# Substitutions in a minibinder against a Stenotrophomonas hydrolase

Target, a Stenotrophomonas hydrolase (possibly one domain of it): MLHLLTVGLSHGHTGRTIRTSERTMHTHVEQIGSTRVLRSADTGPLLDGNALRDLVGDALGHQAEWIAVPVQRLSADFFELRSGMAGLWLQMLVNYRLRFAVLGDVSAYRAQSESLDAWITECNRGHNGCFVADWDALLARLPPPASTG

Starting binder, 67 residues: MNEKDPSPEQLKEGFKVAIRKLVKEKGVELSEAKIGIMAETLYGFVQMTDLTIEQIAEENYLVIVRF

Here is the predicted structure of the unmutated complex.
């Protein structure tokens, strides 16, 4: 089991802080009407606990209120609730009034665990985050943009 | 201290009890389904910290009620 709490904790992002590595190009901010979303790239290394914490900091620095993460960027440990990874991330998100979206097909994870299935259902019913099929499904949950006239 | 280490099921039941007590004390209603899901989410924290079940639930109150 990976230790999620101690891996690489020294990163912070404010504005365009550059770490001249490939990883700094793996997120961008999208403005959807009045909503700002920090979106992780579809490809890239798996996001460990430090990276999830760094996403929180990046969202705050960019004044985003959502963090969108493709499911393939999350380790299987994230979906193993007893690992504590999802719980710790939720703790940070709730404390900072951020919301999350996990984008992609989670049906295999849901099928193998009744607890995880129920957990995802309750997230989708609540206001702190969601598990949706793709980016367009997330957009459908956001406030609509101004008149399409 | 004088007892065997609790099983995962015993830890989860302990968390359900602690969460029910905490939300009742705060005047918040939470369904049994959500209480169970939060117990499943938090019980692993016992092995990651020196905190008691009650302390973990208190520290995660916002997660529990906003989830």
């Amino acid at each position: 089991m990976l230790h999620l709490l101690t891996v690489g904790l020294s990163h912070g992002h404010t504005g365009r802080t550059i770490r001249t590595s490939e990883r700094t190009m793996h997120t961008h901010v999208e403005q959807i009407g009045s909503t700002r979303v920090l979106r992780s790239a579809d490809t890239g290394p798996l996001l460990d606990g430090n990276a999830l914490r760094d996403l929180v900091g990046d969202a705050l620095g960019h004044q985003a209120e959502w963090i969108a993460v493709p499911v393939q960027r999350l380790s299987a440990d994230f979906f193993e609730l007893r690992s504590g990874m999802a719980g710790l991330w939720l703790q940070m998100l709730v404390n900072y009034r951020l919301r999350f979206a996990v984008l992609g097909d989670v049906s295999a994870y849901r099928a193998q665990s009744e607890s995880l299935d129920a957990w995802i259902t309750e997230c989708n019913r609540g206001h702190n985050g969601c598990f949706v099929a793709d980016w367009d499904a997330l957009l459908a949950r956001l406030p609509p943009p101004a008149s399409t006239g | 201290m004088n007892e065997k280490d609790p099983s995962p099921e015993q830890l989860k039941e302990g968390f359900k009890v602690a969460i029910r007590k905490l939300v009742k004390e705060k005047g918040v209603e939470l369904s049994e389904a959500k209480i169970g899901i939060m117990a499943e989410t938090l019980y692993g924290f016992v092995q990651m910290t020196d905190l008691t079940i009650e302390q973990i639930a208190e520290e995660n109150y916002l997660v529990i009620v906003r989830f």

The site was a largely helical surface, with target G84, G87, L88, L90, Q91 and V94 along one stretch and S115, A118, W119 and E122 along another. Binder helix 2 touched both stretches, helix 3 lay against target L90, Q91 and V94, and the binder's last residue, F67, met target L90 and C123.

None of these binders was made or assayed, so all structures and binding effects are predictions. Each design was compared with the parent sequence, meaning the best one up to that point.

## The C-terminus and the edge by target R82

F67→H, at the binder's tip, was predicted to weaken binding greatly. The phenyl ring had rested against target L90 and C123, whereas the histidine design could not be placed reliably on the target. A smaller, more polar ring was probably a poor match for that nonpolar surface.

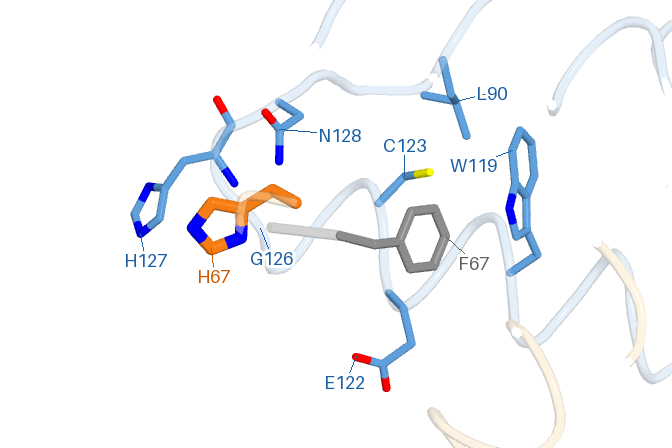
F67→H laid onto the parent sequence's pose near target L90, W119 and C123, with the old side chain gray, the new one orange and target residues blue. The close-ups each come from a single predicted structure, whose polar contacts are dashed; the text follows the consensus of the predictions, so the two can differ.

Y43→S, in helix 2, was predicted to strengthen binding greatly. Tyrosine had leaned on target R82, which serine only grazed. Binder P8 now met R82 and binder M48 reached target G84, although binder E40 lost its packing against S115 and approached the like-charged E80. Removing the ring may have let the binder settle differently. This design became the parent sequence.

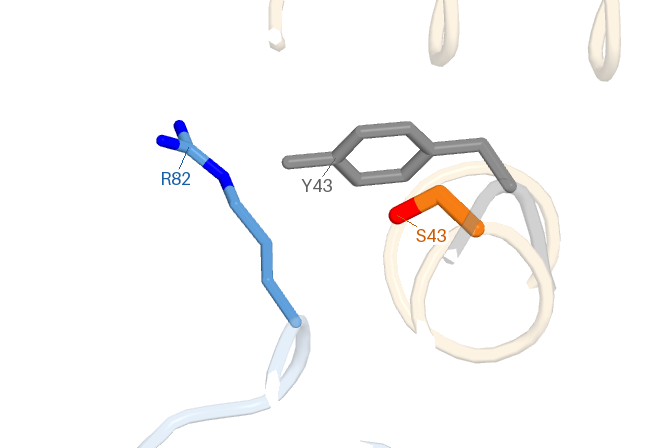
Y43→S beside target R82.

## The central faces of helices 2 and 3

With V63→H in helix 3, the design was predicted to bind more weakly. Valine had covered target L90, Q91 and V94; histidine traded V94 for G87. Binder T41 also lost its hydrogen bond to target W119, and F67 came away from L90 and C123. A new backbone hydrogen bond from binder E59 to Q91 apparently did not compensate.

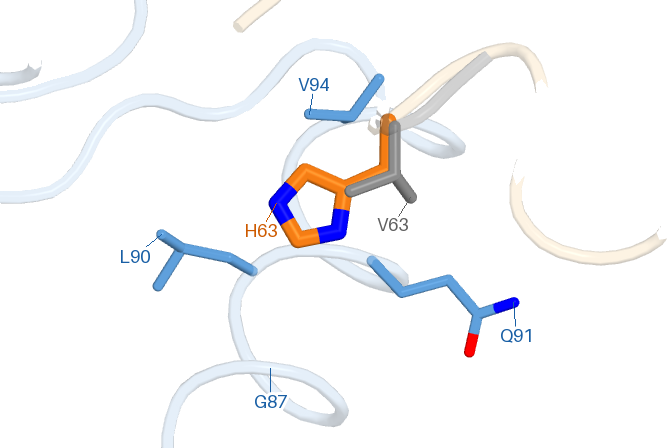
V63→H among target G87, L90, Q91 and V94.

F45→W, in helix 2, was predicted to be very damaging. Tryptophan kept phenylalanine's contacts with target G84, G87 and L88, adding Q91 and a hydrogen bond to the G84 backbone. However, binder M48 lost both G84 and L88, suggesting that the larger ring gained its contacts at a neighbor's expense.

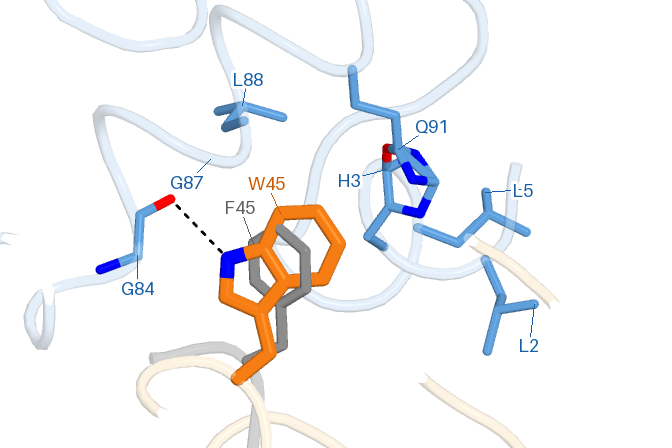
F45→W over target G84, G87, L88 and Q91.

E40→L, also in helix 2, was predicted to leave binding about the same. Leucine stayed against target L81 and R82 but gave up a salt bridge to R82 and a hydrogen bond to S115. It also removed a negative charge near target E80, so losses and gains may have canceled. The parent sequence kept E40.

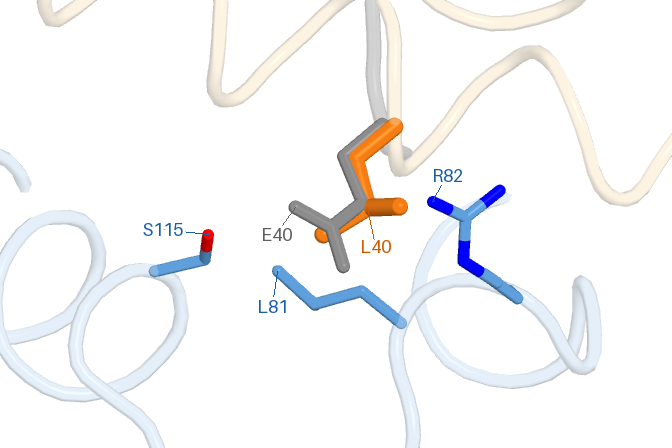
E40→L next to target L81, R82 and S115.

One position along, T41→W was predicted to weaken binding sharply. Threonine's hydrogen bond to target W119 gave way to contacts with L81, G87 and L90, while binder F67 lost W119, E122 and C123. The indole was plausibly too large to fit here without disturbing the C-terminus.

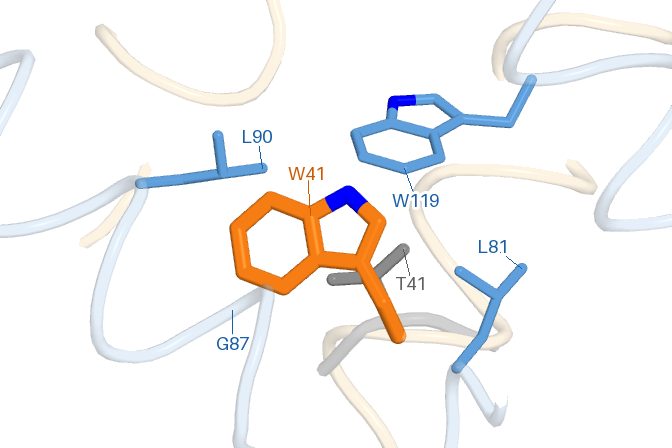
T41→W amid target L81, G87, L90 and W119.

The T41→I design was predicted to bind more tightly. Isoleucine also gave up the hydrogen bond, but nestled against target L81, L90 and W119. Elsewhere, binder L62 reached V94 and R66 gained a hydrogen bond to N128. A hollow lined by two leucines and a tryptophan seemed to suit a moderate aliphatic group better than a hydroxyl. I41 was carried forward.

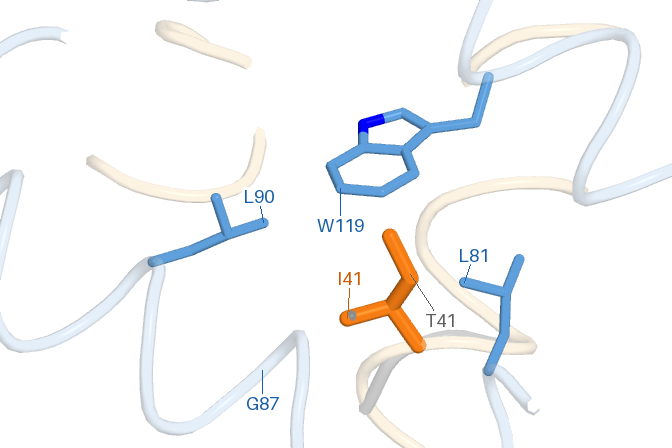
T41→I amid target L81, G87, L90 and W119.

L62→Y, in helix 3, was predicted to be harmless, with no real gain. Leucine had touched target V94 and tyrosine hardly did, so this contact probably contributed little. L62 stayed.

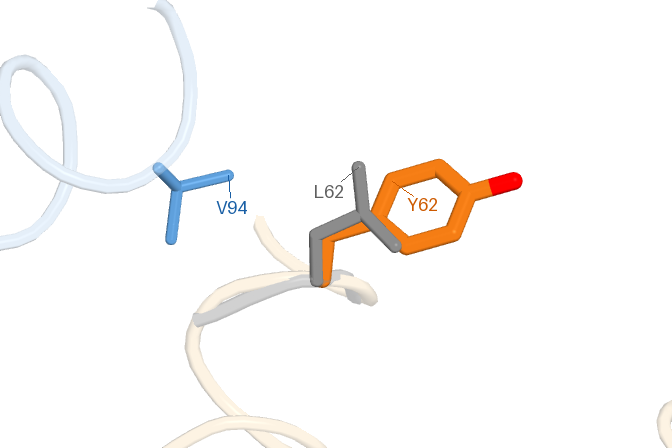
L62→Y beside target V94.

I37→L + I41→Y, both in helix 2, was predicted to be very harmful. Position 37 kept target W119 and exchanged A118 for L81 and S115. Tyrosine at 41 touched only G87, abandoning L81, L90 and W119. That echoed the trouble with tryptophan at 41, but neither substitution was tried alone.

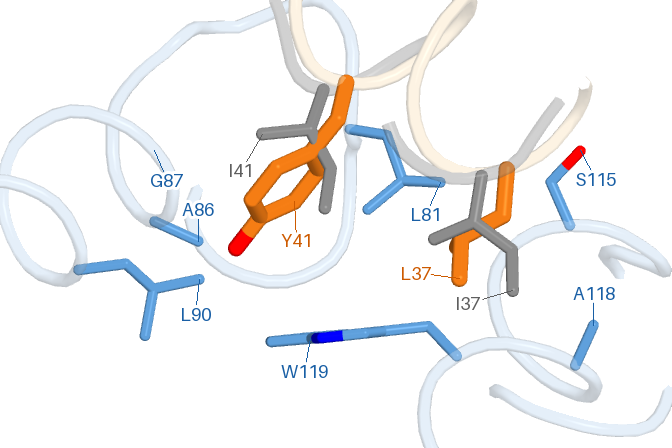
I37→L + I41→Y with target L81, G87, L90, S115, A118 and W119.

In helix 3, L62→W + V63→D was predicted to weaken binding severely. Tryptophan retained the contact with target V94, but aspartate scarcely reached L90, Q91 or V94, all of which valine had covered. Binder I41 also lost L90. The cost of placing a carboxylate against a mostly nonpolar patch was the likelier cause, though the pair left that unresolved.

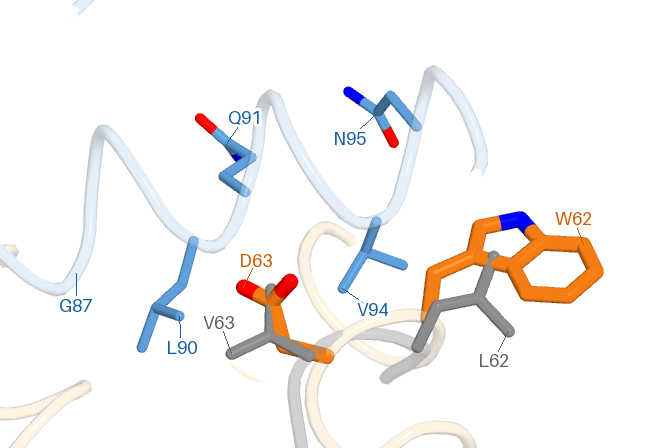
L62→W + V63→D facing target L90, Q91 and V94.

Back in helix 2, I41→M was predicted to be tolerated, with binding essentially unchanged. Methionine kept target L90 and W119 and swapped L81 for G87. Its flexible, nonpolar chain could presumably adapt to a space that rigid rings fitted poorly. The parent sequence retained I41.

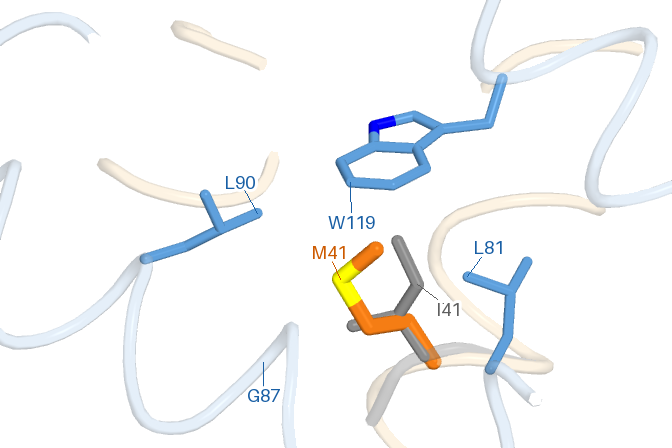
I41→M amid target L81, G87, L90 and W119.

## The end of helix 3 and the patch around target W119

K12→Q + R66→Y, in helices 1 and 3, was predicted to make little difference to binding. Glutamine lost lysine's hydrogen bond to target S115 and found no lasting partner. Tyrosine kept the contacts with V94 and N128 and the backbone hydrogen bond to N128, while shedding arginine's other bond to N128 and its positive charge near target R99. Neither substitution was kept.

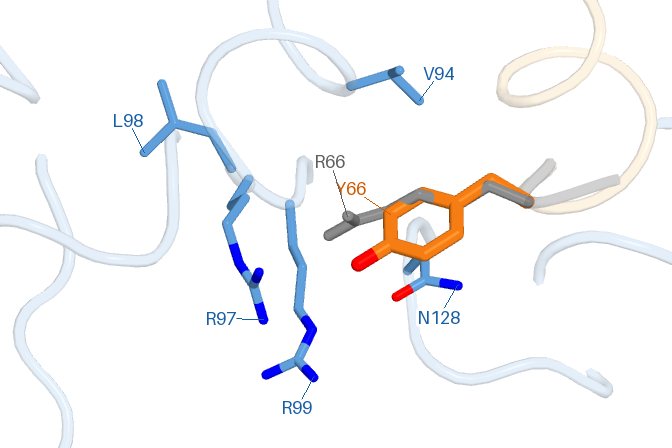
R66→Y near target V94, R99 and N128.

R66→K + F67→D, at the C-terminus, was predicted to be severely damaging. In the parent sequence, R66 had bonded to target N128, and F67 had sat among L90, L93, V94, F100 and N128. The new design had no dependable placement from which to read contacts. Replacing a hydrophobic ring with a charge seemed the more disruptive change, although lysine's share was not isolated.

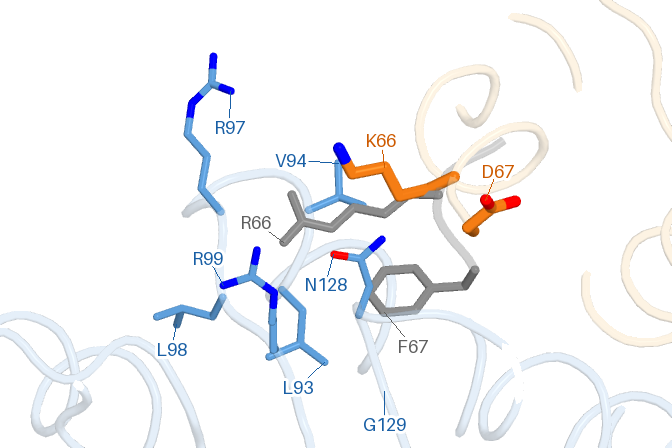
R66→K + F67→D laid onto the parent sequence's pose near target L93, V94, R99 and N128.

With P6→M + I37→A, in the N-terminal loop and helix 2, the design was predicted to bind more tightly. Neither residue at position 6 made a persistent target contact. Alanine kept target W119 and let go of A118, while binder K34, E40 and F67 gained contacts with E122, S115 and G129, respectively. Binder I41 lost L90, and R66 lost V94. A smaller residue at 37 may have helped helix 2 settle, but an indirect effect of M6 could not be excluded. Both substitutions entered the parent sequence.

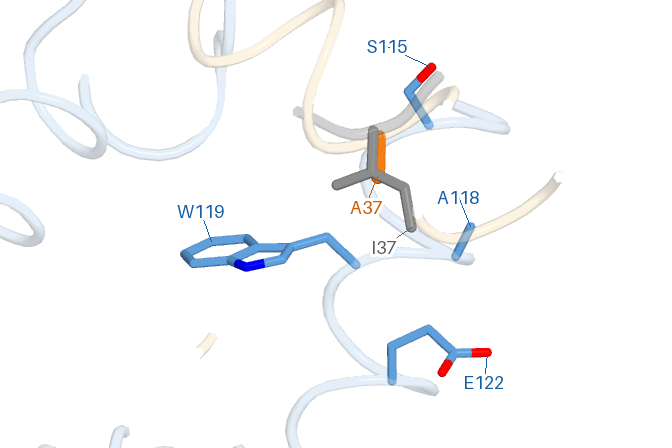
I37→A facing target S115, A118, W119 and E122.

R66→L, at the end of helix 3, was predicted to be neutral for binding. Leucine lost arginine's side-chain interactions with target N128 but also removed the like charge near R99. The backbone hydrogen bond to N128 survived, as it had with tyrosine, which may explain the tolerance. R66 remained in the parent sequence.

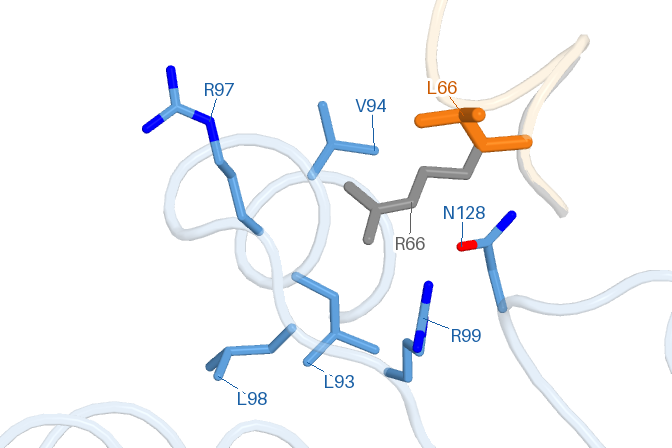
R66→L near target V94, R99 and N128.

M48→L + R66→H, in helices 2 and 3, was predicted to leave binding much as it was. Leucine held target L88 but lost methionine's contact with G84. Histidine touched V94 and N128 and preserved the backbone hydrogen bond, though not arginine's additional one. Enough of each interaction apparently remained, but the pair was not adopted.

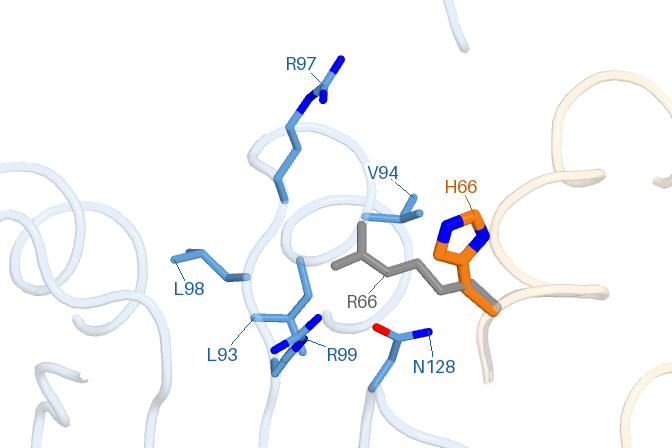
R66→H near target V94, R99 and N128.

The A33→R + R66→L design was predicted to bind about as tightly as the parent sequence. In helix 2, arginine lay against target A118, which alanine had only brushed, and L66 again kept just the backbone bond to N128. Since R66→L alone had also been neutral, the added contact seemed worth little. Neither substitution was carried forward.

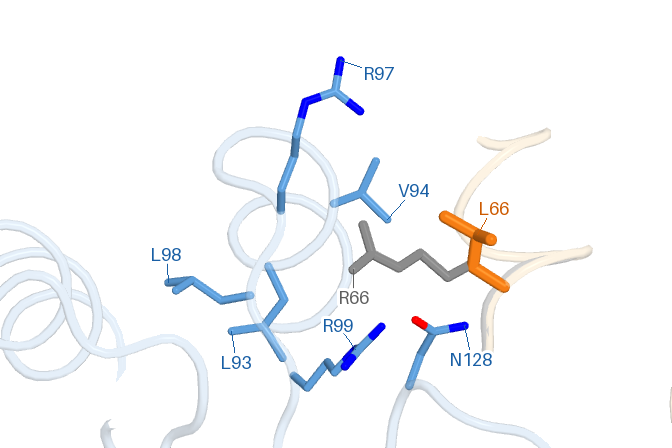
R66→L, from the paired design, near target V94, R99 and N128.

## The pocket around binder position 67

F67→Y was predicted to be harmless, without a clear advantage. Tyrosine kept the ring's contacts with target L90, L93, V94, F100 and N128, lost G129, and added hydrogen bonds to the backbones of V94 and L98. Those bonds may only have repaid the cost of taking the hydroxyl out of water. F67 was retained.

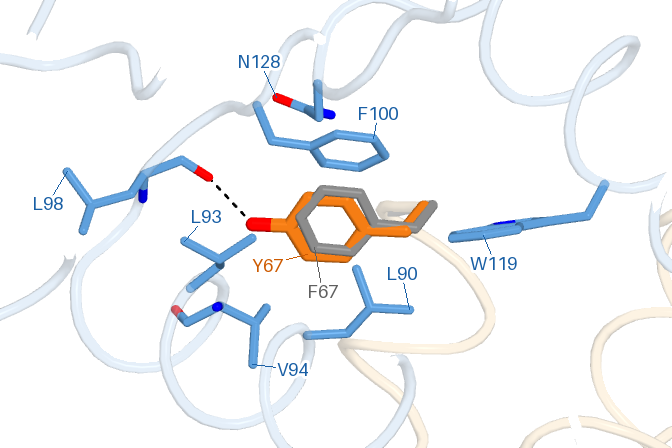
F67→Y among target L90, L93, V94, L98 and F100.

F67→M was predicted to be tolerated, with little change in binding. Methionine reached the same target residues as phenylalanine except G129, and kept the backbone hydrogen bond to W119. The pocket therefore appeared to need hydrophobic bulk more than an aromatic ring. The parent sequence stayed as it was.

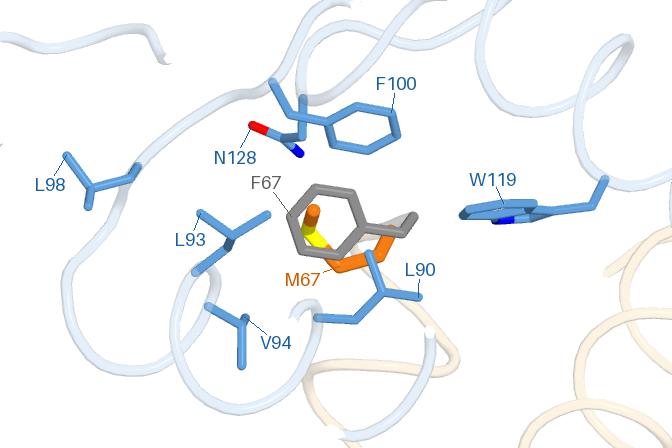
F67→M among target L90, L93, V94, F100 and W119.

## The interface as a whole

The best design overall carried P6→M + I37→A + T41→I + Y43→S. It was predicted to bind much more tightly than the starting binder, and its interface was modelled with confidence.

Final sequence: MNEKDMSPEQLKEGFKVAIRKLVKEKGVELSEAKIGAMAEILSGFVQMTDLTIEQIAEENYLVIVRF

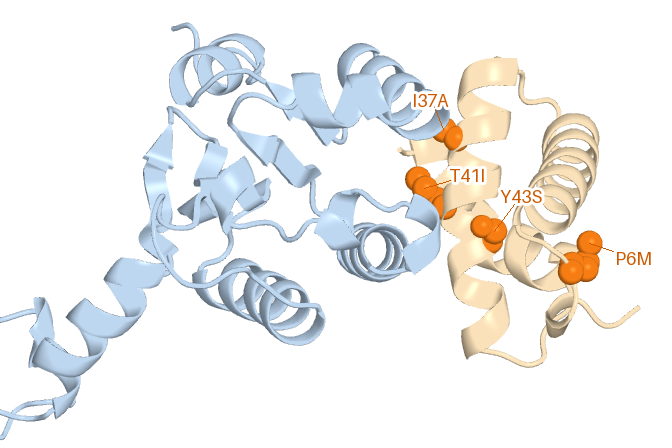
The whole final complex, with the target pale blue, the binder pale orange and the side chains that differ from the start as orange spheres.

The predictions favored a hydrophobic core of carefully sized side chains at binder positions 41, 45, 63 and 67. Position 41, facing target L81 and W119, did best with isoleucine or methionine. Phenylalanine suited position 45 over target G87 and L88, and compact valine suited 63 against L90, Q91 and V94. Position 67 accepted phenylalanine, tyrosine or methionine in the pocket by target L93 and F100.

Around that core, the predictions favored small residues: serine at 43 beside target R82 and, less certainly because it arrived with M6, alanine at 37 against W119. Binder positions 40, 62 and 66 were more permissive, with 66 holding target N128 through its backbone in every tolerated variant.

The substitutions to avoid, by these predictions, were tryptophan at 41 or 45 and histidine at 63 or 67. Tyrosine at 41 and aspartate at 63 or 67 also looked unfavorable, although each appeared only in a pair. Throughout, an extra hydrogen bond or contact seemed to matter less than a side chain that fitted without displacing its neighbors.